# Substitutions in a minibinder against an Anaplasma oxidoreductase domain

The surface covered by the binder was a largely hydrophobic patch, formed by one face of a helix, an adjoining strand and a loop near the end of the chain, with a histidine and two arginines along its edge. It belonged to a molybdopterin oxidoreductase domain-containing protein from Anaplasma phagocytophilum, and the sequence used may represent just one domain. Every structure and binding outcome here was computed, with nothing measured experimentally.

Target sequence: MIEAADFCLLINADLRVDAPIINARVRKQYLERGMRIASIGCNFSYNYQVDHLGDDMALLGEICNGDHEICKALMAAEHPMIILGQDAIVGDKGHAVLMNVLRIARKFNIVRDGWNGFNVLHKAAARVGDLYIGFIP

Starting binder, 64 residues: SFKEELISEYVEKFKEKGLDVSKEQLLNFFKEDEYYDEMDYDEIKFILPALLRMMANGFKFDLN

Backbone model:
Amino acid sequence: MIEAADFCLLINADLRVDAPIINARVRKQYLERGMRIASIGCNFSYNYQVDHLGDDMALLGEICNGDHEICKALMAAEHPMIILGQDAIVGDKGHAVLMNVLRIARKFNIVRDGWNGFNVLHKAAARVGDLYIGFIP
Amino acid sequence: SFKEELISEYVEKFKEKGLDVSKEQLLNFFKEDEYYDEMDYDEIKFILPALLRMMANGFKFDLN
């Protein structure tokens, strides 16, 4: 699934710490296929190129409205994906974050017939390697 | 409304997965969203299965 993606949006997801096998798969897809990677939330250091868009979850609203520079790339992507960090949805603003991420997923065809690129990192599942939720019905 | 009826129908699907989610909790989750009045039927049909799958896999939300 990651190996078919051409755009990956990380939302408060620390792949190096929480999901190292997923991190290796994302890095491989960047290096071998040129997958574009962008991040929102904490600016984590990666050993491959990740375009950090900012720390503020209000950026999710801008993307929902089509008011962000990455919106064209997201719409043009054939296999876009989201990796949402579990910690983004458990706080006081977690409801708004989750709803906006789902709106992005719908607006940019991240979930459709033949493709489901919506992923939420579960920290317990990430300890066992490449398990993530969102691709499984 | 059609929106509330669709949301309410999903309560049984949560029960089938062993999740303790009341009708009131699920309705309030949607109604507390800033854009609930603008949500159409298709958007709710998109969101409900996603919530069910996430909760069935152990993610917790503040559903009130």

The binder's third helix supplied much of the starting interface. Its F46, I47 and A50 gathered around target L102, M54 lay against target L98 and V120, and R53 hydrogen-bonded to the backbone of target G134. On one side, binder F29 and D33 met target H95 and M99, while D33 and E43 formed salt bridges with target R103. On the other, binder F59 reached the area around target V120, and F61 touched target L98.

Each candidate was built on, and compared with, the best design up to that point, called the working design. Throughout, cited residues numbered 64 or below are the binder's, and higher numbers are the target's.

## 1. E32H and I47F

The first candidate combined E32H and I47F, and computed binding stayed about the same. In the second helix, histidine only grazed target H95, as glutamate had. In the third, F47 kept isoleucine's contacts with target M99 and L102 and extended to R103, but binder M39, R53 and N57 each lost a contact. Neither substitution was kept.

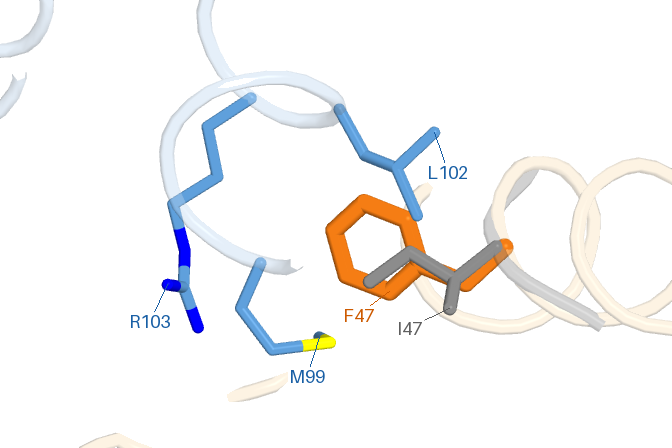
I47F beside target M99, L102 and R103, with the old side chain in gray, the new one in orange and target residues in blue. In every panel, a dashed line is a polar contact in that particular model; the text goes by what most predictions agree on, which may be fewer bonds.

## 2. M54W

With M54W in the third helix, computed binding went down. Tryptophan retained methionine's contacts with target L98 and V120 and added L102, F118 and G134. However, binder R53 lost its hydrogen bond to G134, and both N57 and F59 came away from target I133. The rigid, bulky ring may have displaced its neighbors from the target loop. Methionine stayed.

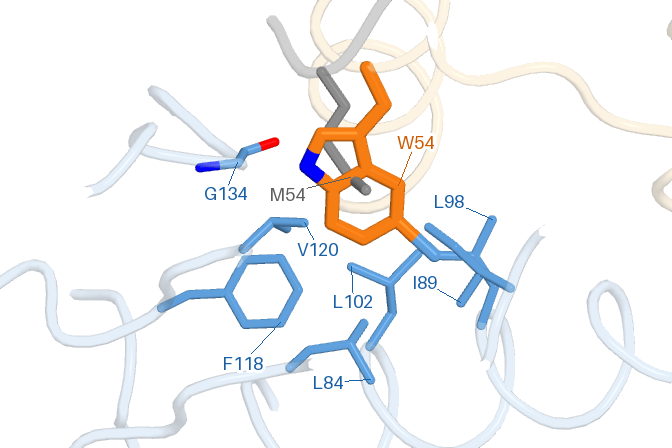
M54W among target residues including L98, L102, F118, V120 and G134.

## 3. E32R

Computed binding went up with E32R in the second helix. Where glutamate had hardly reached target H95, arginine rested against it. Elsewhere, binder D40 gained a salt bridge to target R106, and R53 lost contact with target I136. The longer side chain may have covered the histidine better, and reversing a charge in this acidic stretch of the binder may also have helped. This became the working design.

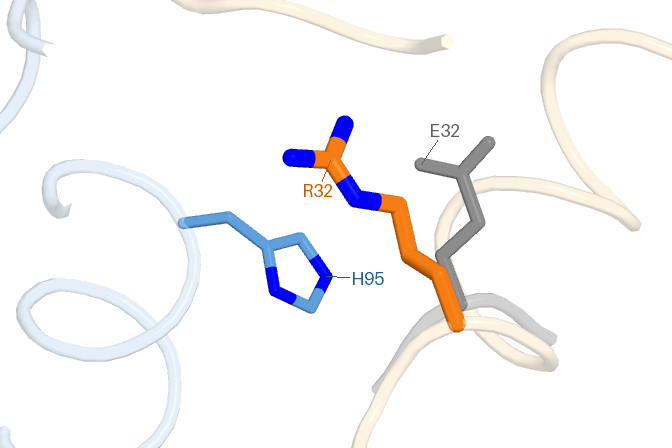
E32R next to target H95.

## 4. F59M

F59M, in the binder's terminal loop, left computed binding essentially level. Phenylalanine had touched target Q86, V120, L121, H122, Y132 and I133. Methionine gave up L121 and Y132, while binder N57 picked up Y132. An aromatic ring therefore seemed dispensable here, although the substitution was not carried forward.

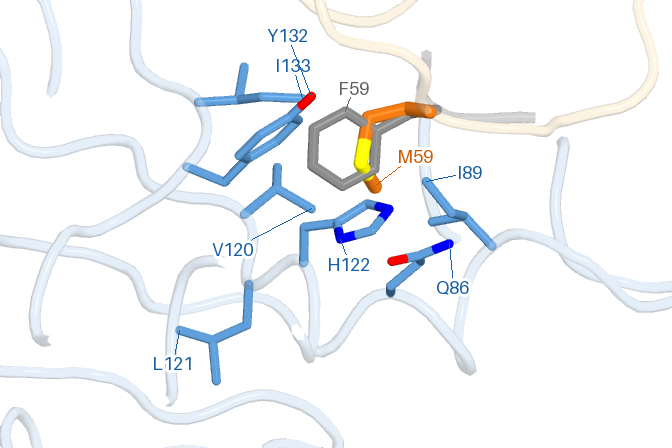
F59M with target residues including Q86, V120, L121, H122, Y132 and I133.

## 5. D33L

D33L sent computed binding down sharply. From the loop after the second helix, aspartate had contacted target H95 and M99 and formed a salt bridge with R103. Leucine, similar in size but uncharged, kept only M99. The backbone hydrogen bond from binder F29 to H95 and the D40 salt bridge to R106 also disappeared.

New hydrogen bonds from R32 to target H95 and from Y35 to target N100 did not compensate. The carboxylate probably helped position this whole part of the binder, and it was retained.

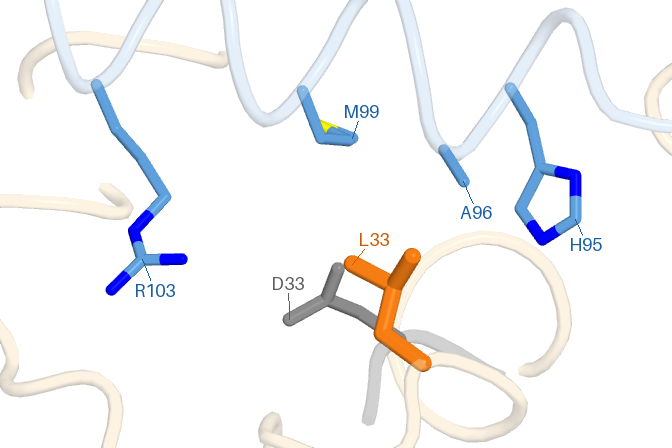
D33L facing target H95, A96, M99 and R103.

## 6. R53P and F59V

When R53P was paired with F59V, computed binding went down. Arginine had lain along target I133, G134 and F135 and bonded to the G134 backbone, whereas proline touched only I136. Valine kept target Q86, V120 and I133 from phenylalanine's wider footprint. The D40 salt bridge to R106 was also lost. Proline lacks a backbone amide hydrogen and may have distorted the third helix, but this candidate alone could not separate the two effects. It was set aside.

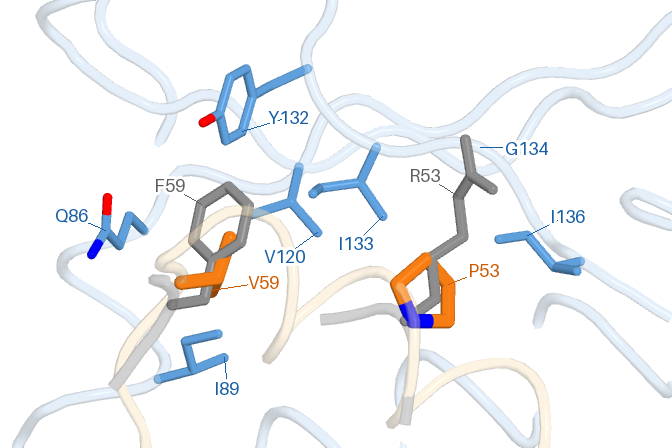
R53P and F59V near target residues including Q86, V120, I133, G134 and I136.

## 7. N57Y and K60R

N57Y and K60R together made little difference to computed binding. Near the end of the third helix, tyrosine exchanged asparagine's contact with target I133 for H122, A125 and Y132. In the following loop, lysine had skimmed target I89 and V90, and arginine skimmed only V90. The contacts moved without evident benefit, and the working design was unchanged.

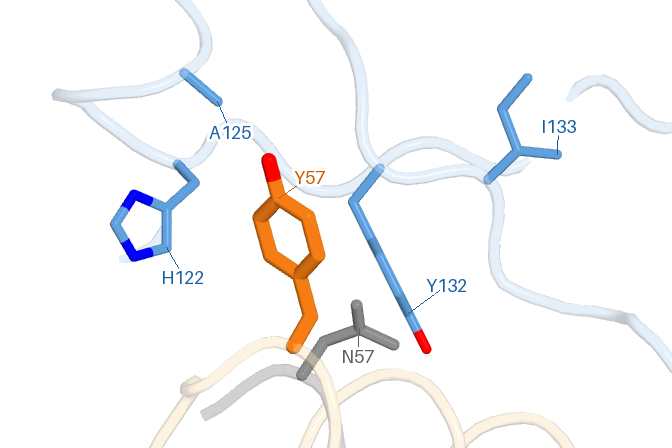
N57Y alongside target H122, A125, Y132 and I133.

## 8. R32P and F46L

Computed binding went far down with R32P and F46L. The binder could not be placed reliably on the target, so there were no new contacts to interpret. Previously, R32 had covered target H95, and F46 had met target A105, R106, V111 and F135. Proline could have disrupted the second helix, leucine could have underfilled the space occupied by the ring, or both. Neither was adopted.

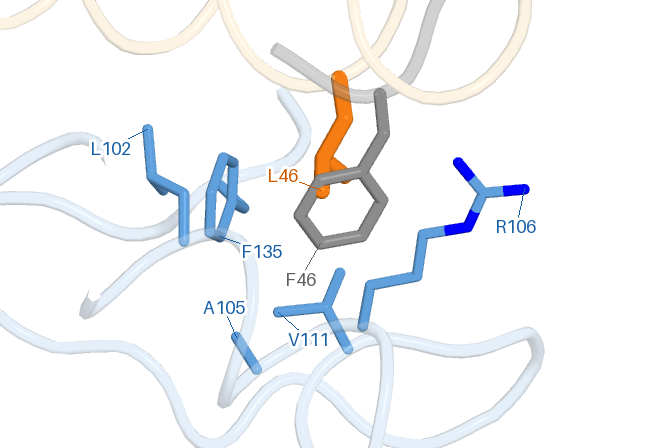
F46L with target L102, A105, R106, V111 and F135.

## 9. D42S and L51Y

Two third-helix substitutions, D42S and L51Y, brought computed binding down. Both original residues had made only glancing contact. Serine now hydrogen-bonded to target R106, while tyrosine bonded to the H95 backbone and pressed against L98, M99 and L102.

Meanwhile, binder F29 lost its hydrogen bond to H95 and its contact with M99, and R32 left H95. Tyrosine may have crowded out the second helix, although its effect was not isolated. The pair was dropped.

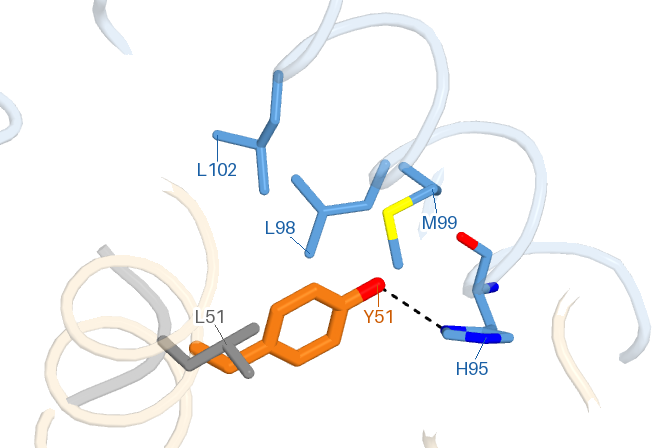
L51Y against target H95, L98, M99 and L102.

## 10. R32Y and R53I

For the candidate carrying R32Y and R53I, computed binding went down. Tyrosine still lay against target H95. Isoleucine touched target F135 and I136, giving up arginine's contacts with I133 and G134, including the hydrogen bond. The lost charge at position 32 or a branched side chain in the helix at 53 could have contributed, but the contacts did not settle the cause. Both arginines remained.

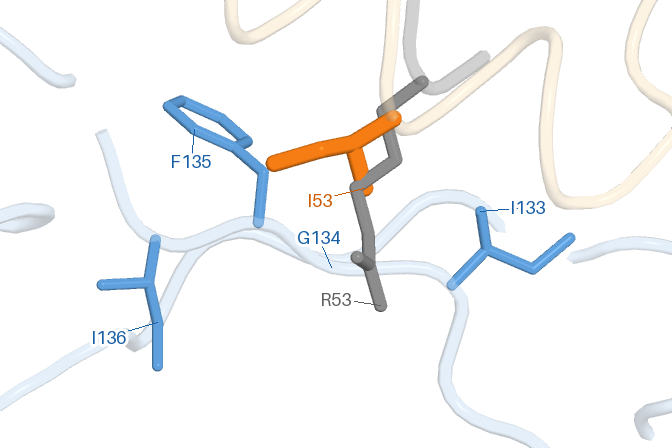
R53I beside target I133, G134, F135 and I136.

## 11. L51I and F59V

Combining L51I with F59V moved computed binding up. Position 51 stayed at the margin of the interface, its faint contact shifting from target L98 to L102. Valine again held Q86, V120 and I133 while releasing L121, H122 and Y132, and binder F29 gained contact with target L98.

The pair may have let the binder settle more comfortably, though neither could be credited alone. The result also suggested that proline had been the liability in candidate 6. Both substitutions joined E32R in the working design.

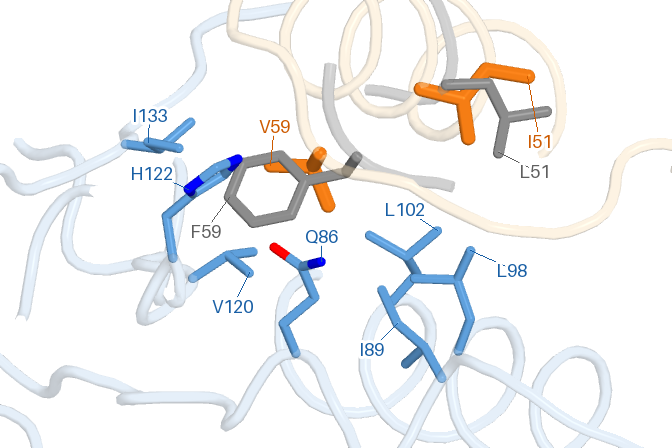
L51I and F59V among target residues including Q86, L98, L102, V120 and I133.

## 12. R53A

Computed binding held steady with R53A. Alanine preserved the contact with target F135 but could not make arginine's hydrogen bond to the G134 backbone. That bond thus appeared to contribute little overall, making its loss an unlikely sole explanation for the earlier declines. Alanine suits a helix well, which may have distinguished it from proline and isoleucine. The working design kept arginine.

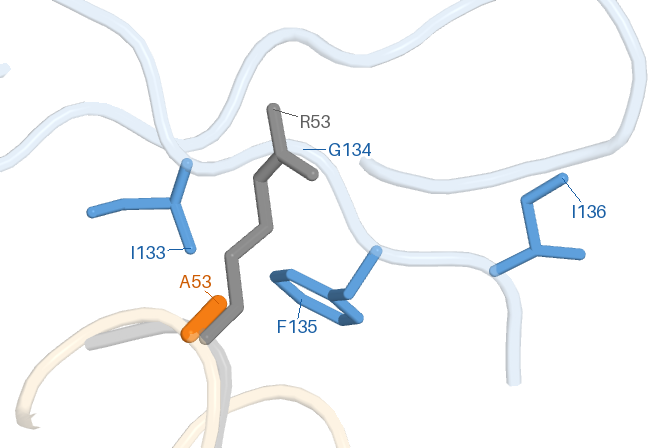
R53A opposite target I133, G134, F135 and I136.

## 13. P49S and F61I

After P49S and F61I, computed binding went up. In the third helix, proline had made no consistent target contact, and serine just brushed F135. In the terminal loop, isoleucine kept phenylalanine's contact with target L98 but not I89. Binder F30 gained target M99 and M54 gained V120, while losses included the salt bridge from E43 to target R103.

Removing proline may have relaxed the helix, or the smaller residue at 61 may have fitted more easily. Both were carried forward.

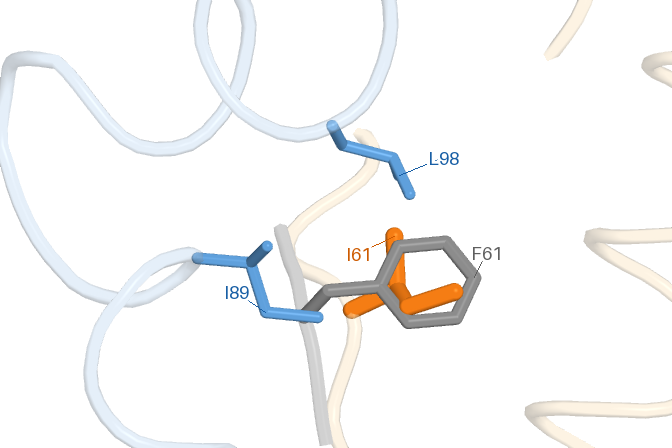
F61I near target I89 and L98.

## 14. F29Q and A50M

F29Q with A50M produced no clear change in computed binding. Glutamine in the second helix maintained contact with target H95 and M99, and a hydrogen bond to the H95 backbone replaced the one made by the F29 backbone. Methionine reached beyond alanine's partners, target L102 and F135, to V111 and F118. Binder F46 lost L102 and M54 lost V120, perhaps offsetting those gains. The candidate was not adopted.

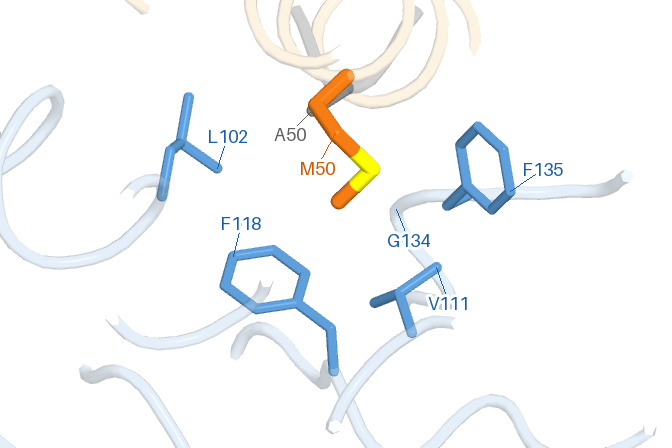
A50M surrounded by target L102, V111, F118, G134 and F135.

## 15. F30V and Y35L

With F30V and Y35L, computed binding remained roughly where it was. Valine in the second helix lost phenylalanine's contact with target M99, while leucine in the next loop sat more closely against target R103 than tyrosine had. Binder F29 traded M99 for L98, and I47 lost L102. Neither aromatic ring seemed essential in this combination, and the working design stood.

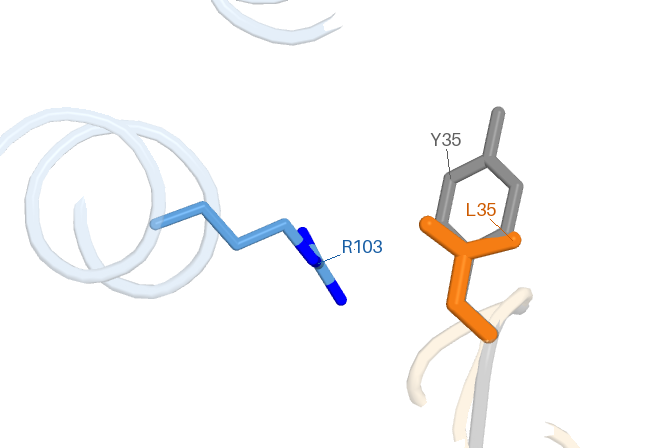
Y35L next to target R103.

## 16. E4D and R53A

E4D and R53A left computed binding about even. Position 4, in the first helix, had no lasting target contact with either acid. Alanine at 53 again kept F135, losing G134 and I136, and binder F30 came away from target M99. This supported the view that the long arginine side chain was optional. Neither substitution was retained.

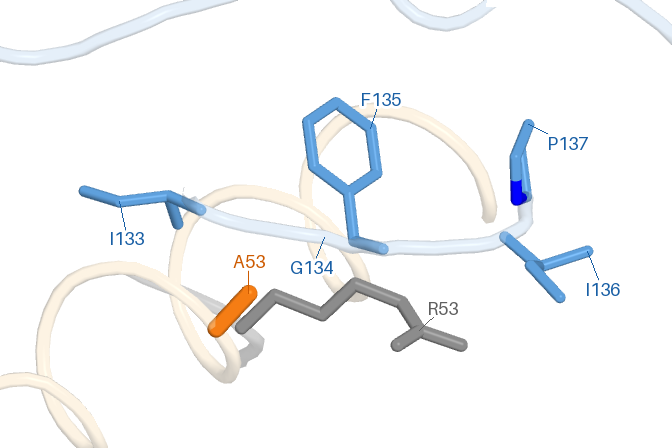
R53A with target I133, G134, F135, I136 and P137.

## The final design and what the target favored

Candidate 13 was the best overall, carrying E32R, P49S, L51I, F59V and F61I. Its computed binding was far above that of the starting binder, and its interface was predicted with confidence.

Final sequence: SFKEELISEYVEKFKEKGLDVSKEQLLNFFKRDEYYDEMDYDEIKFILSAILRMMANGVKIDLN

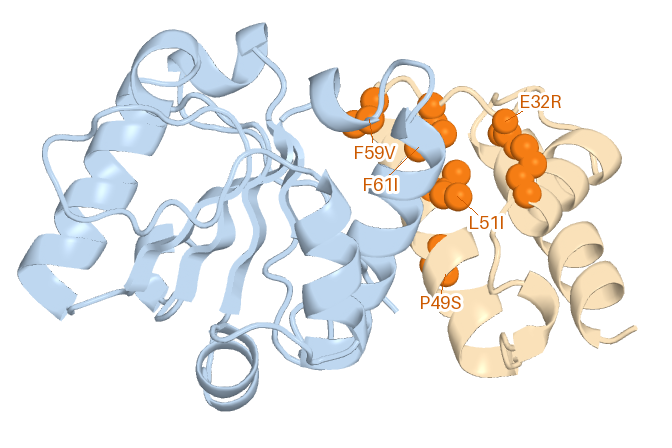
The whole final complex, with the target in pale blue, the binder in pale orange and side chains that differ from the start as orange spheres.

The predictions favored a hydrophobic helical face, with binder F46, I47, A50 and M54 covering the patch around target L98, M99, L102 and F135. Flexible methionine was preferred to tryptophan at 54. Extra bulk brought no predicted gain: candidates with larger residues at 47 or 50 stayed level, and those with large aromatics at 51 or 54 went down. In each, new contacts came with losses elsewhere.

At the polar edge, the clearest predicted preferences were aspartate at binder position 33, facing target R103, and arginine over glutamate at 32, against target H95. Binder F29 also met H95, and D40 paired with target R106. Position 53 accepted either arginine or alanine.

Compact aliphatic side chains at binder positions 51, 59 and 61 and serine in place of proline at 49 were also favored, although these gains all came in pairs. The predictions argued against making position 33 hydrophobic, against crowding the central patch and, less certainly because other substitutions accompanied them, against prolines in the binding helices.